Designing a Minibinder for a Plant Glutathione S-Transferase

The target is a glutathione S-transferase from flowering plants (Mesangiospermae). Its binding site is largely helical, with many hydrophobic side chains, several charged ones and some neighbouring loops. The binder has 84 residues, arranged as an acidic leading loop followed by four helices.

Target sequence: MASVKLIGNRPSPFVNRVQIALNLKSVDYDFLEETFGSKSELLLKSNPVHKKIPVLIHNDKSICESLIIVQYIDEVWASSPSILPSDPYDRAIARFWGAYIDDKCFPLLGALRTAQGEQEKLAAVDQLVEMLVLLEEAAVELYDVKLLDEAKTPGLVGWAERGSVRMMQ

Starting binder sequence: DDDDDDDFDFSPSDRLVLKLIAGGFVIALFSGNKDLLKSHFKLLKELIKKIIKSSPDALKKKLQKKAEKTDDKKLKELIKDILS

Backbone model:
């Protein structure tokens, strides 16, 4: 029986990213929730360099950084559907767009909360609209998938509400 | 320390959900899972539409003018959908 634990915090988009990866692989895991302002002894032991979540503990070995963890999950549970593309060019392009989201999208979403004036709010919303076009273009480039067409939502809201529930199958 | 030190609860739940969906879109892009791609993108769009719906009319008018002036067909259609 393999041991899989995830040290995290439910509001974190980086922790959520790891949970989605585990769900795609149908991997059961224990969620170990951290509290703001006080890092647990386990977290500090498991990630002594960065002292950050998420941390995946697999058979008592710690893997840190959300996208590194996702790639580890993809390699360990290789018989399940792959997460990253196998083609080196497609892998590089997928990783480029992952970096775009972390480096550009997250700060833009932060700016929405901190924008003080009408001009700042207008600029942020304009950039959000252009971001959606870029994200659609990424899906077209990688997979020839048009996202501006109508699509059924396969229960994403329910997935978010039930977080780890799918993994308790 | 981006995951711990910068990650604190905010009262607007829509913005938190938007961050979660954008973060999950990375996995959708990695995997090429068409259902995941379509569902995450639709939710991103619907949440941005919700934010814009609650915004001042000056913003909506500026977006409408952008849609009228652009040669980018995708941007034009997206803005029209968001303002609908």

Every structure and effect described here comes from computational prediction of the interface, not from measurement. Edited positions always belong to the binder. Each variant is built from and compared with the working design, meaning the best design so far.

1. The first variant combines L to F at position 29 with L to K at position 37, and the pair seems to hurt predicted binding badly. In helix 1, binder L29 rests against target A138 and A139 and makes a backbone hydrogen bond to target Y143. The phenylalanine keeps only A138 of these, leaning toward target W97 and I101. In helix 2, the lysine only grazes Y143, where leucine had packed, and the binder shifts. Disturbed packing around Y143 is a plausible cause, though neither edit can be singled out. Both are dropped.

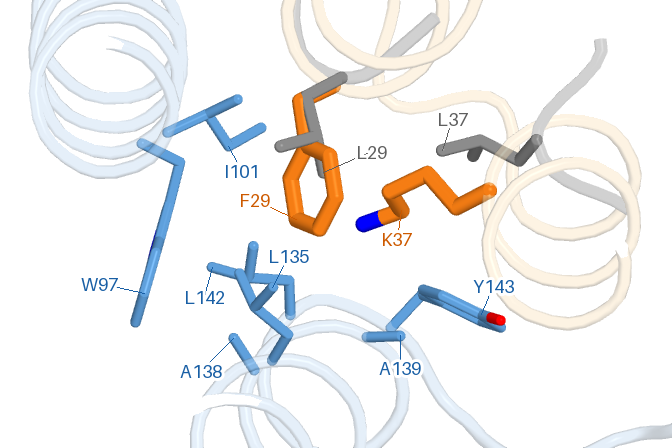
L to F at position 29 and L to K at position 37 near target W97, A138, A139 and Y143, with old side chains gray, new ones orange and target residues blue. Each close-up shows one of several predicted models, with close polar atoms joined by dashes; the description keeps to bonds found in a majority of the models.

2. Here is the result for L to A at position 20: it is predicted to bind about the same. This helix 1 leucine lies against target P13 and N16, whereas alanine makes no lasting contact. The patch appears dispensable, or new contacts such as binder K19 on target P13 compensate. The working design keeps leucine.

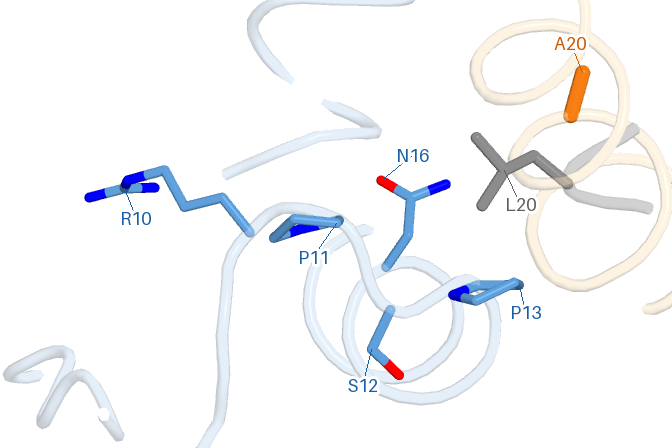
L to A at position 20, beside target P13 and N16.

3. The variant with L to P at position 78 is expected to bind less avidly than the working design. From helix 4, the leucine meets target V129, L132 and L148, while proline only brushes target V129, L132 and V133. Proline has less reach and cannot donate a helical hydrogen bond, so it probably costs both packing and helix stability. The edit is discarded.

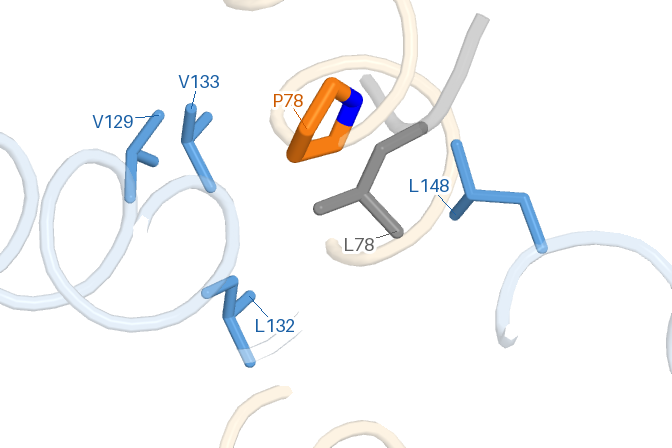
L to P at position 78, with target V129, L132, V133 and L148.

4. Pairing V to F at position 26 with L to F at position 75 seems to hurt binding in the model. At 26, the ring retains target R17 and G98 but trades I101 for L67. At 75, in helix 4, it retains target V129 but trades V133 for D126. Exchanging a hydrophobic partner for an acidic one looks unfavorable, and either ring may be too bulky, but their effects cannot be separated. Neither is kept.

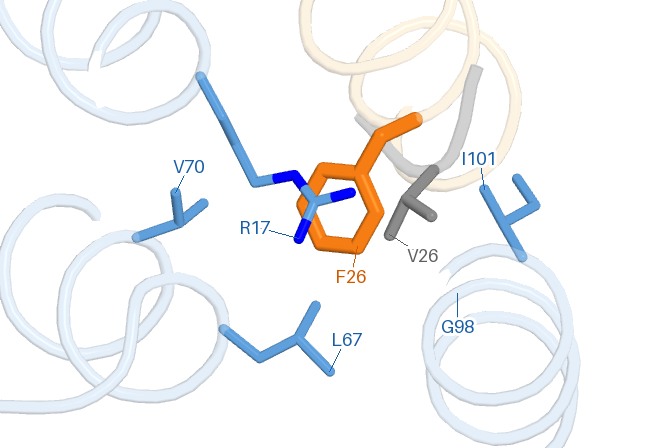
V to F at position 26, among target R17, L67, G98 and I101.

5. Now take G to P at position 24: this variant is predicted to bind worse. Glycine sits at the edge of contact with target N16 and I20, and proline settles against I20. Position 24 lies within helix 1, however, next to binder G23, whose backbone bonds to target R17. Strain in this helix likely outweighs the added packing, and glycine stays.

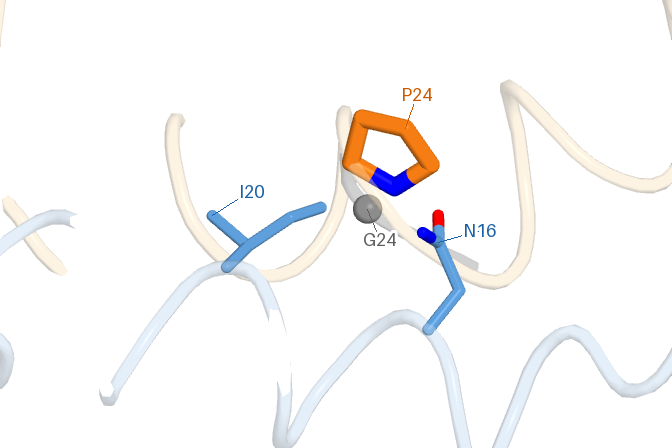
G to P at position 24, facing target N16 and I20.

6. With K to V at both positions 66 and 74, the binder is expected to hold the target less avidly. Binder K66, in helix 3, forms salt bridges with target D126 and E130, and valine there has no stable partner. Binder K74, in helix 4, pairs with target E136 and touches L148; its replacement lies against target V133 and E136 with no charge to offer. Lost pairing with this acidic surface is the likely cost. Both lysines remain.

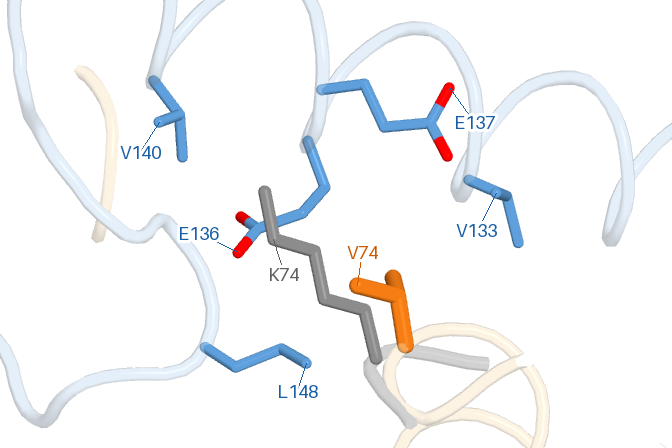
K to V at position 74, near target V133, E136 and L148.

7. The edit G to Q at position 32 appears to weaken predicted binding. This glycine, in the loop after helix 1, scarcely reaches target Y143, while glutamine packs against both Y143 and target P85. The added contacts do not explain the decline; perhaps the turn needs a backbone shape that glycine adopts more easily. The edit is set aside.

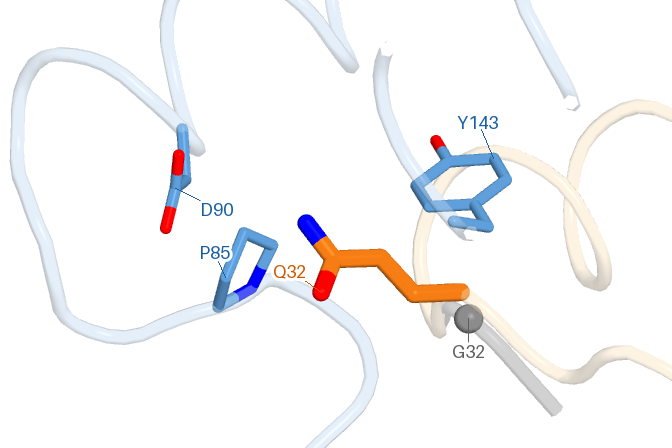
G to Q at position 32, with target P85, D90 and Y143.

8. Here is how F to L at position 41 fares: it is predicted to bind far worse. The helix 2 phenylalanine spans target L132, E136, L147 and L148. Leucine reaches only target L135 and E136, the binder moves, and binder K74 and L78 also lose hold of target L148. A large ring seems necessary to bridge the target's helix and the nearby loop. Phenylalanine is retained.

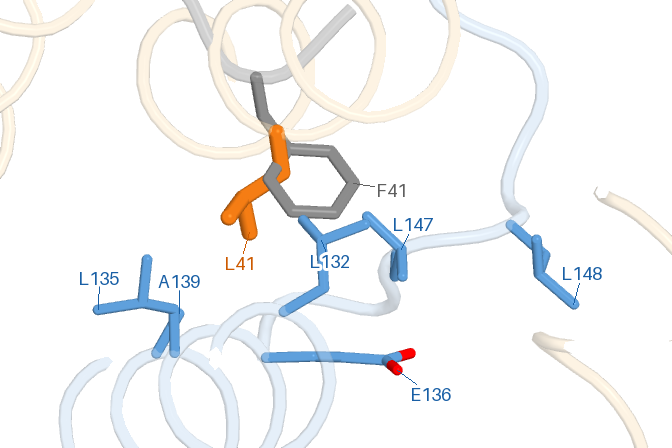
F to L at position 41, among target L132, L135, E136, L147 and L148.

9. A variant carrying K to R at position 19 and G to K at position 23 is expected to bind much as the working design does. Position 19 moves from target L109 to F106. The new K23 preserves the backbone bond to target R17, lies along target P13, F14, R17 and F106, and forms a salt bridge with target D102. It also puts positive charge near R17, which may cancel those gains. Neither edit goes forward.

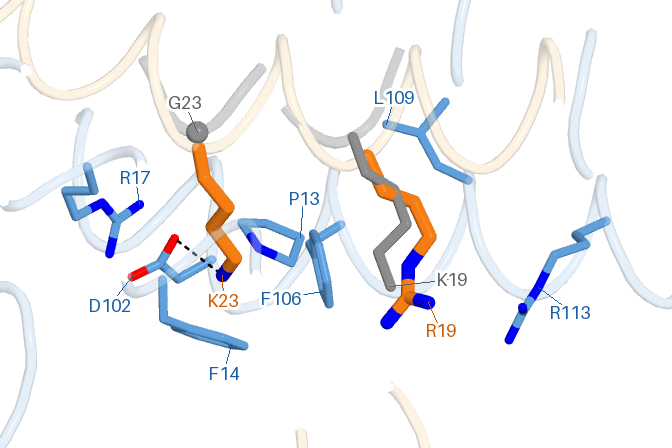
K to R at position 19 and G to K at position 23, with target R17, D102, F106 and L109.

10. The edit D to Y at position 7 seems not to matter for predicted binding. Aspartate in this leading loop has no settled contact. Tyrosine finds target P13, while binder D3 lets go of target I53. A probably flexible loop may simply be exchanging one small contact for another, and the working design is unchanged.

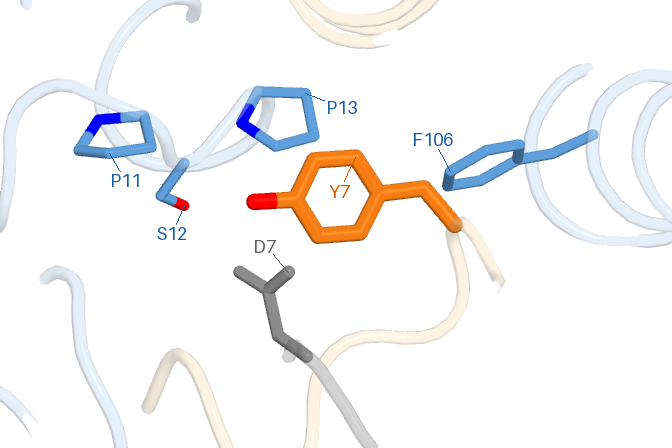
D to Y at position 7 near target P11, S12, P13 and F106, with the old binder overlaid on the new pose.

11. Consider L to R at position 29 alone: it is predicted to bind far worse. Arginine keeps the backbone bond to target Y143 but leaves target A138 and A139, resting only on W97. Charge is probably costly in this hydrophobic recess. The phenylalanine of variant 1 also lost A139, which suggests that leucine's shape matters too. Leucine stays.

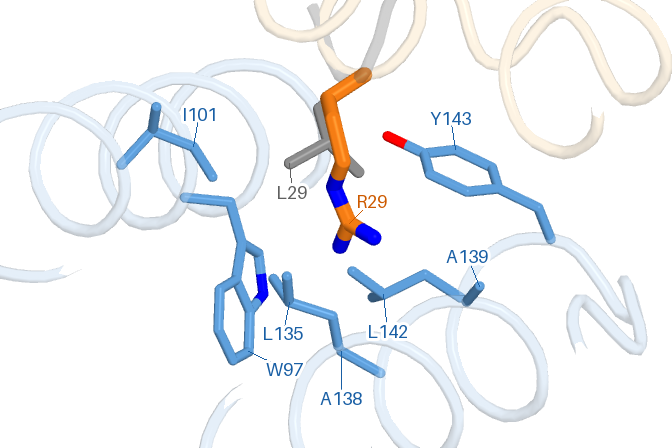
L to R at position 29, among target W97, A138, A139 and Y143.

12. The variant with H to Y at position 40 is expected to bind about as avidly as the working design. The helix 2 histidine just skims target I20, whereas tyrosine reaches target L156 and W159. Nearby, binder F41 loses target E136 and binder K45 loses target L132, so gains and losses may balance. The edit is not adopted.

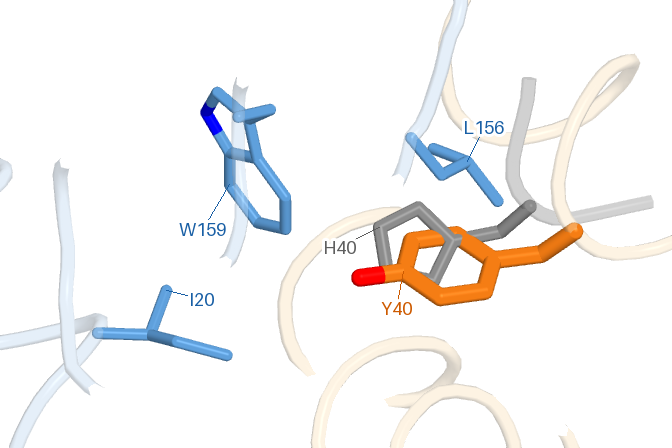
H to Y at position 40, with target I20, L156 and W159.

13. The edit F to W at position 30 seems to help predicted binding. Near the end of helix 1, phenylalanine occupies a pocket lined by target L67, V70, I83, L84, A94 and R95. Tryptophan keeps these contacts and the backbone bond to target Y143, reaches target Q71, and adds a hydrogen bond to the backbone of A94. The indole plausibly fills the pocket more completely while its NH satisfies a carbonyl. This variant becomes the working design.

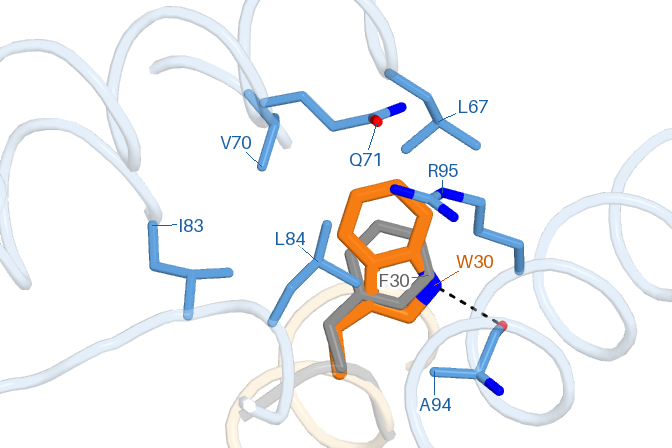
F to W at position 30, surrounded by target L67, V70, Q71, I83, L84, A94 and R95.

14. Now for K to F at position 66: it is predicted to bind worse. The lysine's salt bridges to target D126 and E130 disappear, and the ring makes only glancing contact with E130. This isolates a position changed in variant 6 and supports the inference that the acidic patch prefers a positive partner to a hydrophobic one. Lysine is kept.

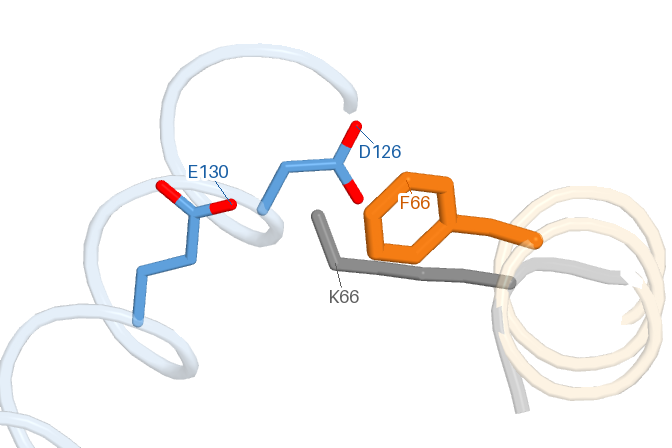
K to F at position 66, opposite target D126 and E130.

15. With F to Y at position 8 and R to Q at position 15, the variant is expected to bind much like the working design. In the leading loop, phenylalanine has no consistent partner, while tyrosine lies on target P11, S12 and P13. In helix 1, glutamine stays against target R113, removes the like-charge pairing and adds target L112. Both changes look helpful, so the contacts do not explain the flat result. Neither is carried forward.

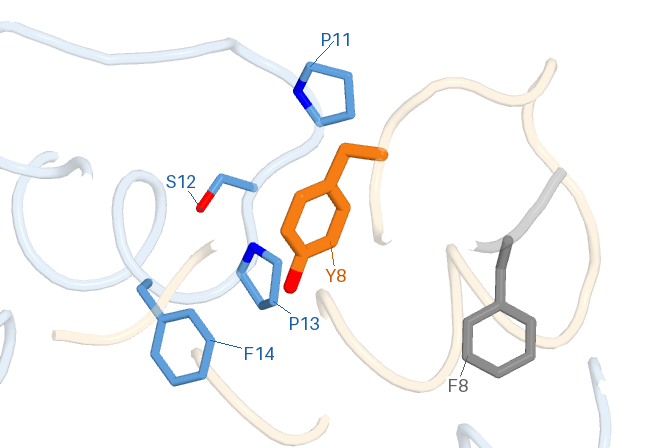
F to Y at position 8 near target P11, S12, P13 and F14, with the old binder overlaid on the new pose.

16. Combining D to M at position 2 with W to L at position 30 seems to hurt modelled binding. Methionine removes a negative charge near target E65 but finds no lasting contact. Leucine touches only target L84 and A94, both hydrogen bonds from position 30 are lost, and the binder shifts. An underfilled pocket is the likelier explanation, although the pair does not prove it. The working design keeps D2 and W30.

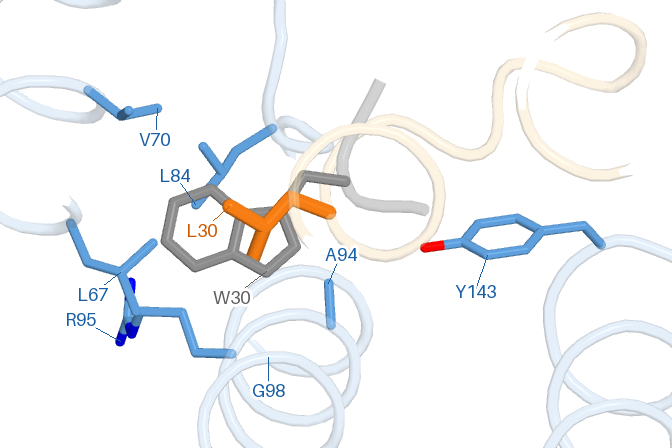
W to L at position 30, with target L67, V70, L84, A94, R95 and Y143.

17. The variant with A to L at position 22 and F to Y at position 41 is expected to bind more avidly than the working design. In helix 1, alanine hardly reaches target I101, F106 and L109, whereas leucine packs against them and target C105. Tyrosine preserves the ring contacts at 41, adds target L135 and hydrogen bonds to the backbone of target L132. The leading loop also gains contacts, including a salt bridge from binder D7 to target K121, while binder K66 loses its bridge to target E130. Filling a hydrophobic gap and anchoring the ring could each help, but neither is tested alone. Both edits are kept.

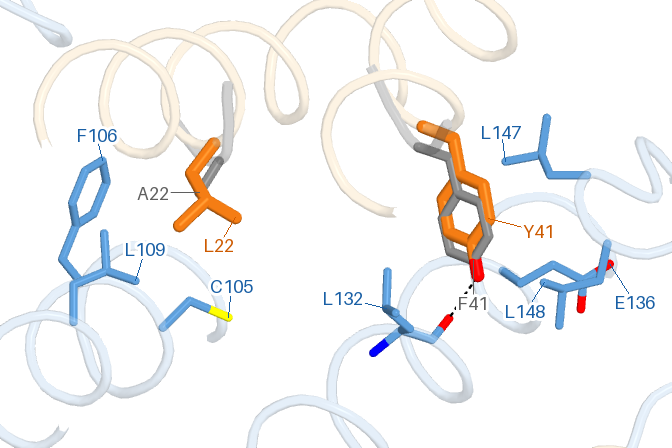
A to L at position 22 and F to Y at position 41, with target C105, F106, L109, L132, E136, L147 and L148.

The best design overall is variant 17, which carries A to L at position 22, F to W at position 30 and F to Y at position 41. It is predicted to bind far better than the start, and its interface is modelled with confidence.

Final binder sequence: DDDDDDDFDFSPSDRLVLKLILGGFVIALWSGNKDLLKSHYKLLKELIKKIIKSSPDALKKKLQKKAEKTDDKKLKELIKDILS

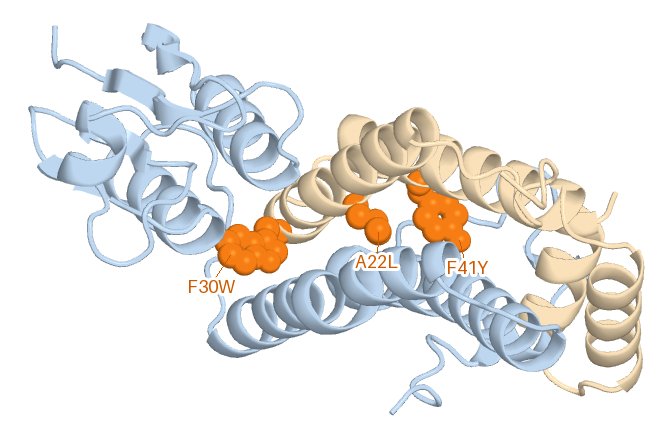
The whole final complex, with the target pale blue, the binder pale orange and the side chains that differ from the start as orange spheres.

For this target, the predictions favor a hydrophobic interface carried by binder helices 1 and 2. Positions 30 and 41 do best with large aromatics that can also hydrogen bond to the target backbone, at A94 and L132 respectively. Leucine suits position 29, against target A138 and A139, and leucine at 22 is favored in company with tyrosine at 41. At the edge, the predictions prefer lysine at 66 facing target D126, and possibly at 74 facing target E136.

They disfavor shrinking the aromatic anchors, placing arginine at 29, replacing the lysine at 66 with a hydrophobic residue, putting proline in the helices at 24 or 78, and exchanging the loop glycine at 32 for glutamine. Extra phenylalanines at 26, 29 and 75 also look unpromising, though they were tried only in paired edits. Added contacts around target P11 to F14 bring little predicted benefit, so the fit of the hydrophobic pockets deserves attention first.